Sequence changes in a minibinder against very short patch repair endonuclease

The target was bacterial very short patch repair endonuclease: MTDVLTPEQRRRCMARIRGKDTSPEIIVRTMIRALGYSFRTHVPGLPGRPDIVLGRLHRAIFVHGCFWHRHSCTLGQVFPSTRAAFWRAKLVGNKERDARTIRALRRRGWKVLVVWECQTREPTRILPRLTNFLRV

The starting minibinder was: MSEKEKKLIRMMKGVLKALREEVGFDESEIEEVDKLFEEVLKSPPVEFEKKFVKVMGKVVKKIEEKMREERRRQ

In silico complex, binder last:
Amino acid sequence: MTDVLTPEQRRRCMARIRGKDTSPEIIVRTMIRALGYSFRTHVPGLPGRPDIVLGRLHRAIFVHGCFWHRHSCTLGQVFPSTRAAFWRAKLVGNKERDARTIRALRRRGWKVLVVWECQTREPTRILPRLTNFLRV
Amino acid sequence: MSEKEKKLIRMMKGVLKALREEVGFDESEIEEVDKLFEEVLKSPPVEFEKKFVKVMGKVVKKIEEKMREERRRQ
Repeated sequence: MTDVLTPEQRRRCMARIRGKDTSPEIIVRTMIRALGYSFRTHVPGLPGRPDIVLGRLHRAIFVHGCFWHRHSCTLGQVFPSTRAAFWRAKLVGNKERDARTIRALRRRGWKVLVVWECQTREPTRILPRLTNFLRV
Repeated sequence: MSEKEKKLIRMMKGVLKALREEVGFDESEIEEVDKLFEEVLKSPPVEFEKKFVKVMGKVVKKIEEKMREERRRQ
């Protein structure tokens, strides 16, 4: 009868609603600083307001919550059983908006990387991706 | 000092700076991370990358704990 989100799923959902300086975002920023790059956060005026903007490199990074943005990992494939039609419409809408946002940025000449929440906990995966993306 | 060692030290400094300035680690928390980095530097240079990545896994957990603590206080 009540909401079927697990406590962990609920906590992650709530963090995304608050919308900035999440643990995944901080982790990615720490890695970028370790690689020696400067950046800005929360820059207004760019499509989708990327979490991290490297203006000198014309590169933008989004740090996406896996549930909210429908990543292919286990957490991103979870559908709440309560109010399933509502959640399906909401999550599909987010995915479509993400695609439009990325296209808009690329039309403006930006290179865009999406880093998923689950990936931020594995430096073996995230450090090489950031290194490759930031290299000219 | 080898090029591998120089590169690793630069990355470690970048991490410590970010932990201070963006995450807000205090002196005690920075000292804990610095000890982990010191252990990496004691290893043979061929192991630097593997051990640094392992330590970064621990650093990520510390960041998550710090962020969780800050949310409880708010």

All structures and effects on binding described here are computed estimates, and none has been tested experimentally.

The first design carried K4E/V53F, in helices 1 and 3 of the binder. The starting sequence, which served as the baseline, could not be placed reliably on the target, so none of its residues had assignable contacts. The changes were predicted to make it bind the target worse. The variant also lacked a dependable pose, leaving the loss unexplained.

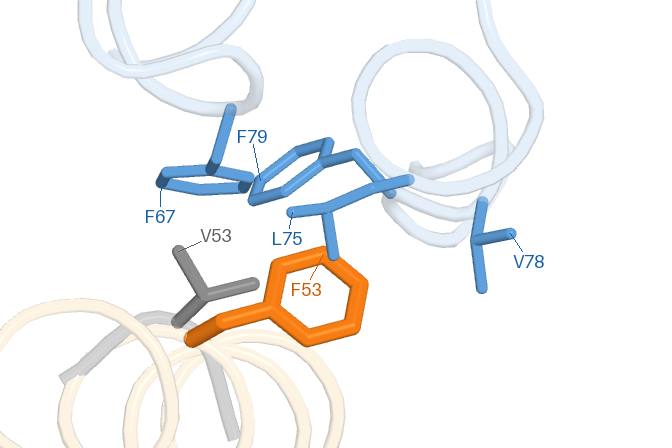
Binder change V53F with target F67, L75, V78 and F79, showing the old side chain in gray, the new one in orange and target residues in blue. Dashes in these pictures mark polar contacts in a single prediction; the text goes by what most predictions agree on, which may be fewer bonds.

Design 2, M56I/M67F, exchanged two helix 3 methionines for other hydrophobic residues. Versus the baseline, it was predicted to bind about equally well, and it was not kept. Its placement remained uncertain, although preserving nonpolar character may have made the changes tolerable.

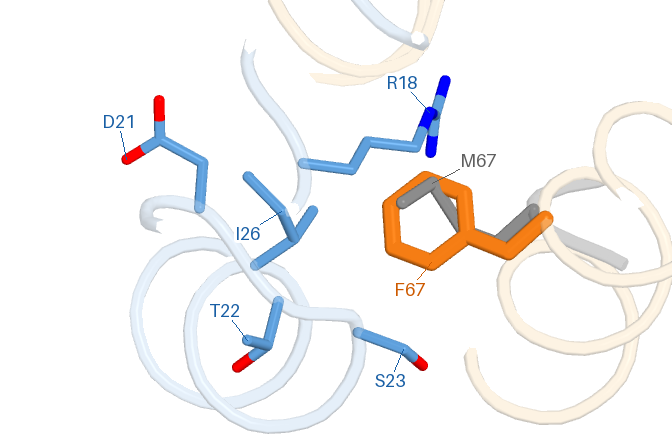
Binder change M67F with target R18, D21, T22, S23 and I26.

In design 3, E22D/F52Y shortened an acidic side chain in helix 1 and added a hydroxyl to a ring in helix 3. Here the pair lowered predicted binding. No reliable interface emerged to show which change mattered.

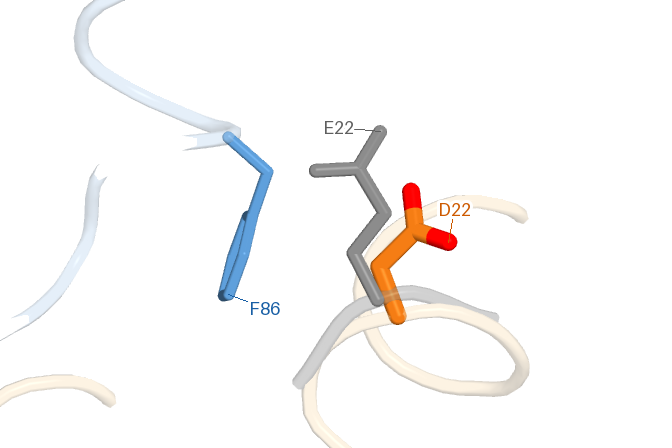
Binder change E22D with target F86.

Design 4, E22Q/V23L, removed the charge at binder position 22 and enlarged its hydrophobic neighbor. This made the binder engage the target less well in the prediction, again without a settled pose. Both replacements of E22 had accompanied losses, suggesting that its length and charge were useful, but neither was tested alone.

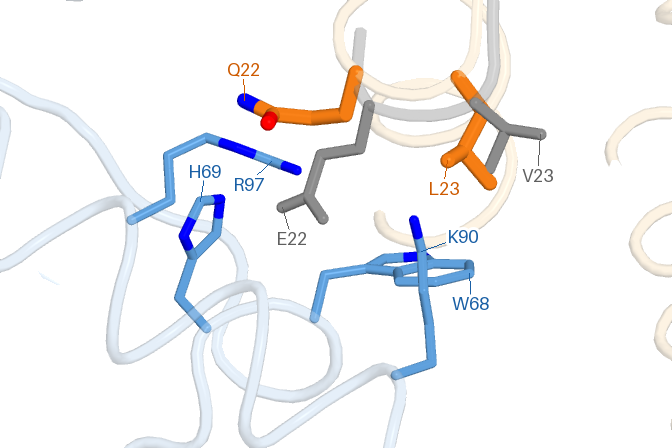
Binder changes E22Q/V23L with target W68, H69, K90 and R97.

Design 5, M56Y/E64W, put large aromatic residues in place of a methionine and a glutamate in helix 3. Relative to the baseline, it was expected to bind worse. Its position on the target was unresolved, so added bulk and lost charge were both possible causes.

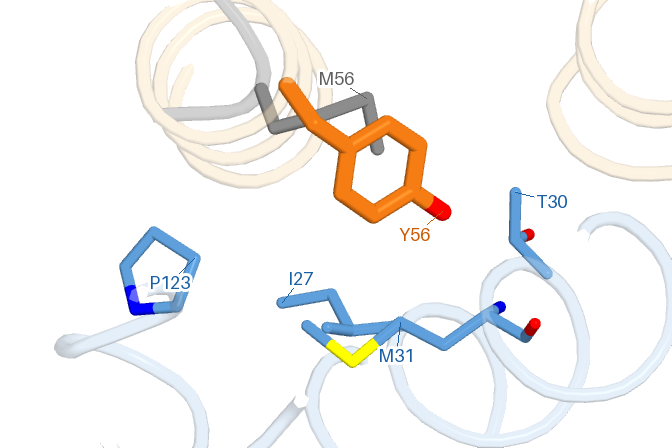
Binder change M56Y with target I27, T30, M31 and P123.

In design 6, A18E/M67N introduced an acid in helix 1 and a short amide in helix 3. These changes reduced computed binding. No contacts could be assigned, though the loss of nonpolar surface may have contributed.

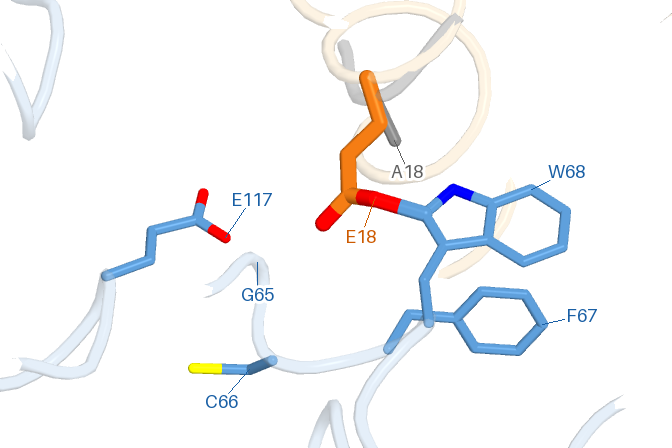
Binder change A18E with target G65, C66, F67, W68 and E117.

Design 7, M56W/V60F, enlarged two hydrophobic residues one turn apart on helix 3. The changes made it a poorer predicted binder. The pose stayed uncertain, and crowding between two rings on one helical face was only a possible explanation.

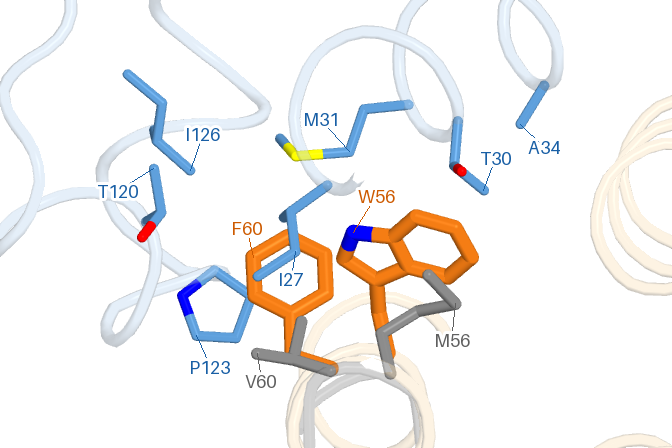
Binder changes M56W/V60F with target I27, T30, M31, A34 and P123.

Design 8, G57S/M67S, placed serines at two helix 3 positions. Compared with the baseline, it was modeled to bind worse. It gave no trustworthy contacts, but as in design 6, a polar replacement for binder M67 accompanied the decline.

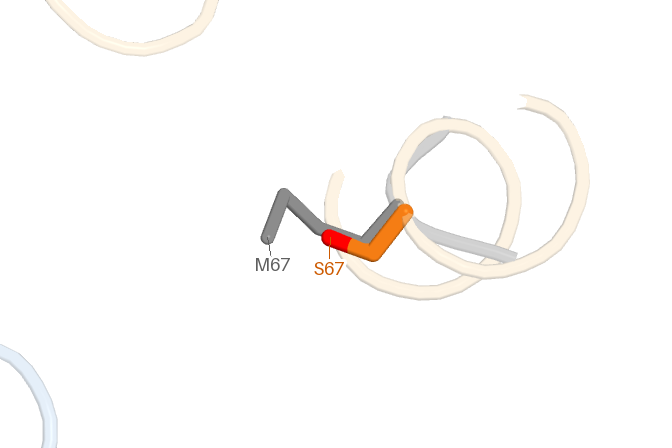
Binder change M67S, with no target residue close enough to be drawn.

In design 9, A18D/M67H put aspartate in helix 1 and histidine in helix 3. Here predicted binding fell, and the binder still had no definite placement. The low helix propensity of aspartate or the greater polarity at position 67 could have been responsible.

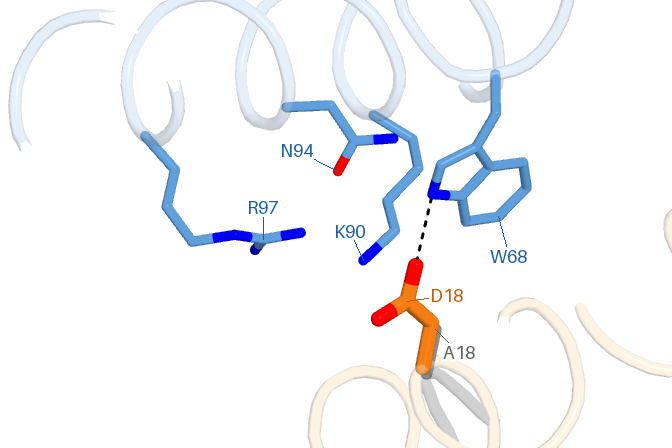
Binder change A18D with target W68, K90, N94 and R97.

Design 10, A18D/E49K, paired the same aspartate with a charge reversal in helix 3. The pair was predicted to weaken the binder's hold on the target, and no reliable pose appeared. All three designs with an acid at binder position 18 had lost ground despite different partner changes, which suggested that negative charge was unwelcome there.

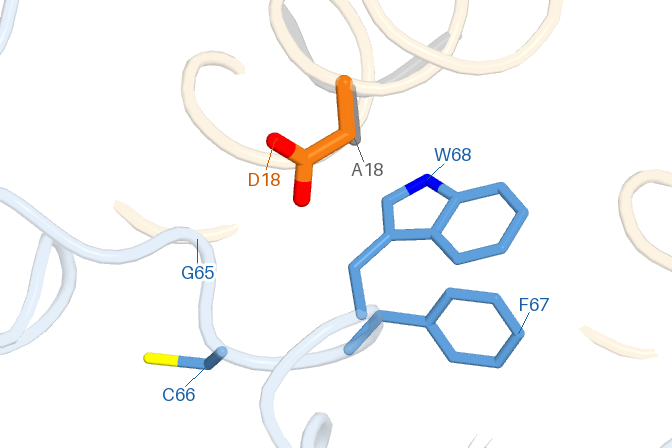
Binder change A18D with target G65, C66, F67 and W68.

Design 11, still built on the starting sequence, carried A18F/V53T, adding a ring to helix 1 and replacing a helix 3 valine with the similarly shaped but more polar threonine. Versus the baseline, it was predicted to bind better, and it became the new baseline. The binder now adopted a well-defined pose. Its F18 lay against target R29, T30, R33 and F39, while its T53 rested on target P123 and T124. The ring probably suited F39 and the nonpolar stems of the arginines, and compact threonine may have fitted beside the proline better than the phenylalanine of design 1. The two contributions could not be separated.

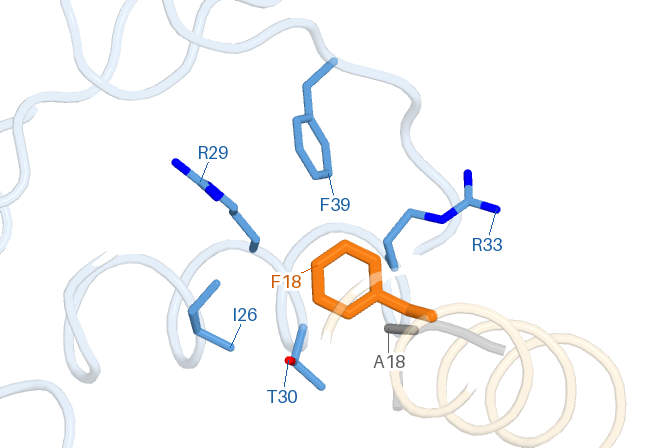
Binder change A18F with target I26, R29, T30, R33 and F39.

Design 12 added L19F/E64Q. In the baseline, binder L19 only grazed target T30, whereas binder E64 lay against target I27 and R121 and formed a salt bridge with the latter. Here the changes lowered predicted binding sharply, and the defined pose was lost. Neutral glutamine cannot preserve a salt bridge, and a ring at position 19 may have disturbed the binder's own packing. Either could account for the result.

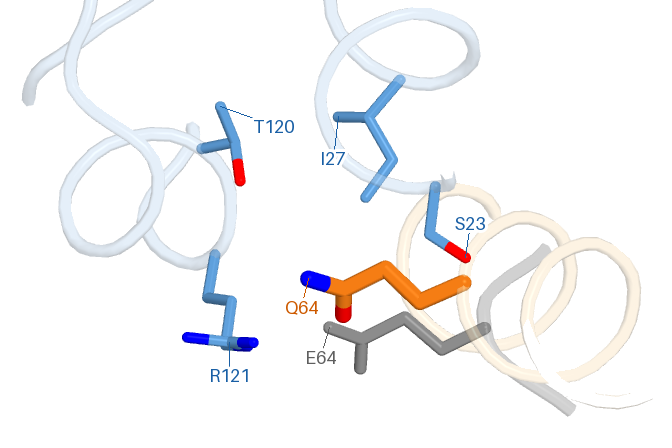
Binder change E64Q with target S23, I27, T120 and R121.

In design 13, F18Q/L19H put polar residues in place of the ring that contacted target R29, T30, R33 and F39 and the leucine that brushed T30. This made the binder far worse in predicted binding. Its placement again became uncertain. Loss of the ring's contacts was one plausible cause, and histidine may also have been a poor substitute for a leucine supporting the helix bundle.

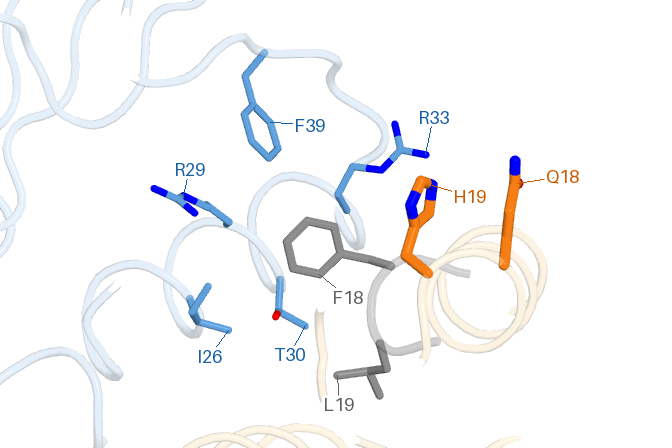
Binder changes F18Q/L19H with target I26, R29, T30, R33 and F39.

Design 14, K17E/F18V, reversed the charge of a lysine with no persistent target contact and replaced the same interfacial ring with valine. Against the baseline, it was computed to bind much worse, and it had no dependable pose. Valine is branched near the backbone, favors helices only weakly and has no side-chain hydrogen bonding group, so it may have offered nothing in exchange for the ring. An effect of the charge reversal could not be excluded.

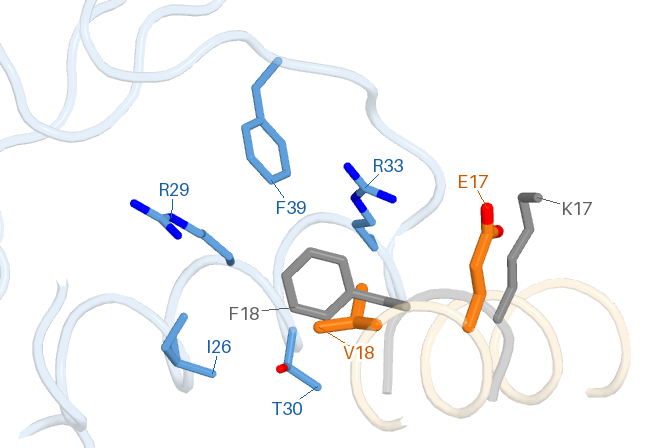
Binder changes K17E/F18V with target I26, R29, T30, R33 and F39.

In design 15, F18S/V23A shrank two helix 1 residues, the phenylalanine lying on target R29, T30, R33 and F39 and a valine resting against target I26. Here the pair raised predicted binding greatly, and the design became the baseline, with T53 retained. Binder S18 sat against target T30 and formed a hydrogen bond to it, while binder A23 made only glancing contact with target I26. The unchanged binder residue E22 gained salt bridges to target R29 and R33. Contacts from binder V15 to target A34 and from binder I63 to target T30 were lost.

Removing the ring may have let the arginines reach E22, trading nonpolar contact for charge pairing. Serine could have been small enough to allow this while bonding to T30, a combination that the other residues tried at position 18 may not have offered. The smaller residue at position 23 might also have let the helix settle differently, consistent with the earlier loss when V23L was present. Neither change was isolated.

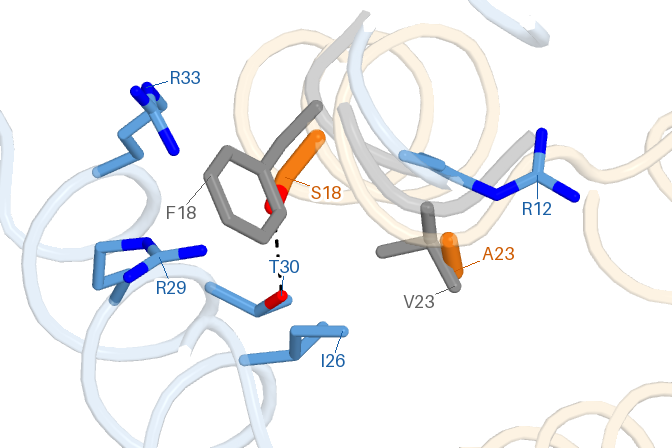
Binder changes F18S/V23A with target R12, I26, R29, T30 and R33.

Design 16 carried G57K/E70Q in helix 3, where G57 had lightly touched target P123 and E70 had no lasting target contact. The changes made essentially no difference to predicted binding and were not carried forward. Binder K57 leaned on target P123, and Q70 remained free of steady contacts. The added contact may have been too peripheral to repay the cost of ordering a flexible lysine.

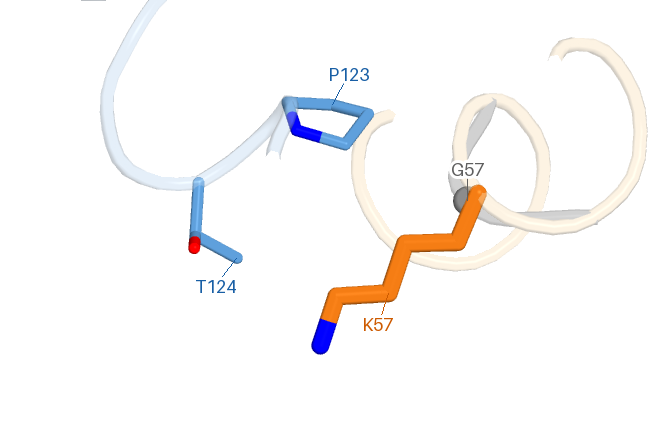
Binder change G57K with target P123 and T124.

Design 17, E21Y/E70R, replaced glutamates in helices 1 and 3, neither of which consistently touched the target. Versus the baseline, it was predicted to bind about equally well, and the baseline stood. Neither new side chain formed a stable contact, probably because both positions lay outside the interface.

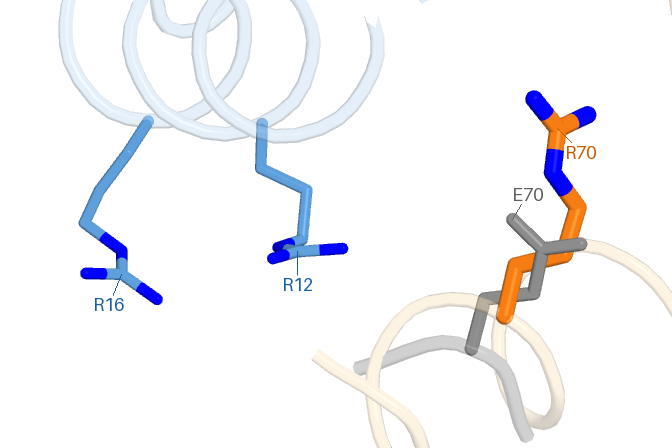
Binder change E70R with target R12 and R16.

The best design overall was design 15, which differed from the start by A18S/V23A/V53T, had a confidently modeled interface and was predicted to bind far better. Its sequence was: MSEKEKKLIRMMKGVLKSLREEAGFDESEIEEVDKLFEEVLKSPPVEFEKKFTKVMGKVVKKIEEKMREERRRQ

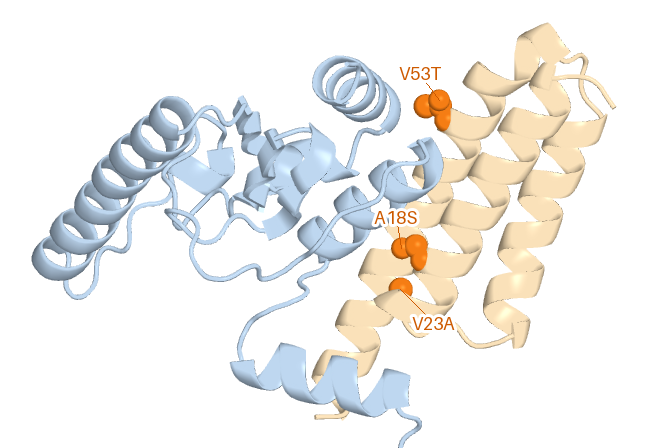
The whole final complex, with the target in pale blue, the binder in pale orange and the side chains of A18S/V23A/V53T as orange spheres.

The predictions favored a binder that laid two helices across the helical target surface spanning S23 to L35 and T120 to L127. On binder helix 1, they favored a small hydrogen bonding residue, S18, against target T30 and a glutamate, E22, paired with target R29 and R33, alongside a small residue at position 23. Binder M11 and V15 added nonpolar contact with target A34 and T30, respectively. On helix 3, the compact T53 met target P123, T124 and L127, and E64 supplied an acid for target R121. Medium-sized hydrophobic residues completed that face, with binder M56 on target P123 and L127, V60 on I27, I63 on I26 and I27, and M67 on S23 and I26. The changes tried at binder positions 21 and 70, and lysine at 57, made little predicted difference.

Because every design combined two changes, the features to avoid were less certain, especially those seen before a pose was established. The predictions disfavored binders that replaced E22, E64 or L19, placed aromatic rings at positions 53, 56 or 60, enlarged position 23, made position 67 polar, or carried an acid, glutamine or valine at position 18. Overall, they favored acids within reach of the target's arginines and moderately sized nonpolar side chains over its hydrophobic patch.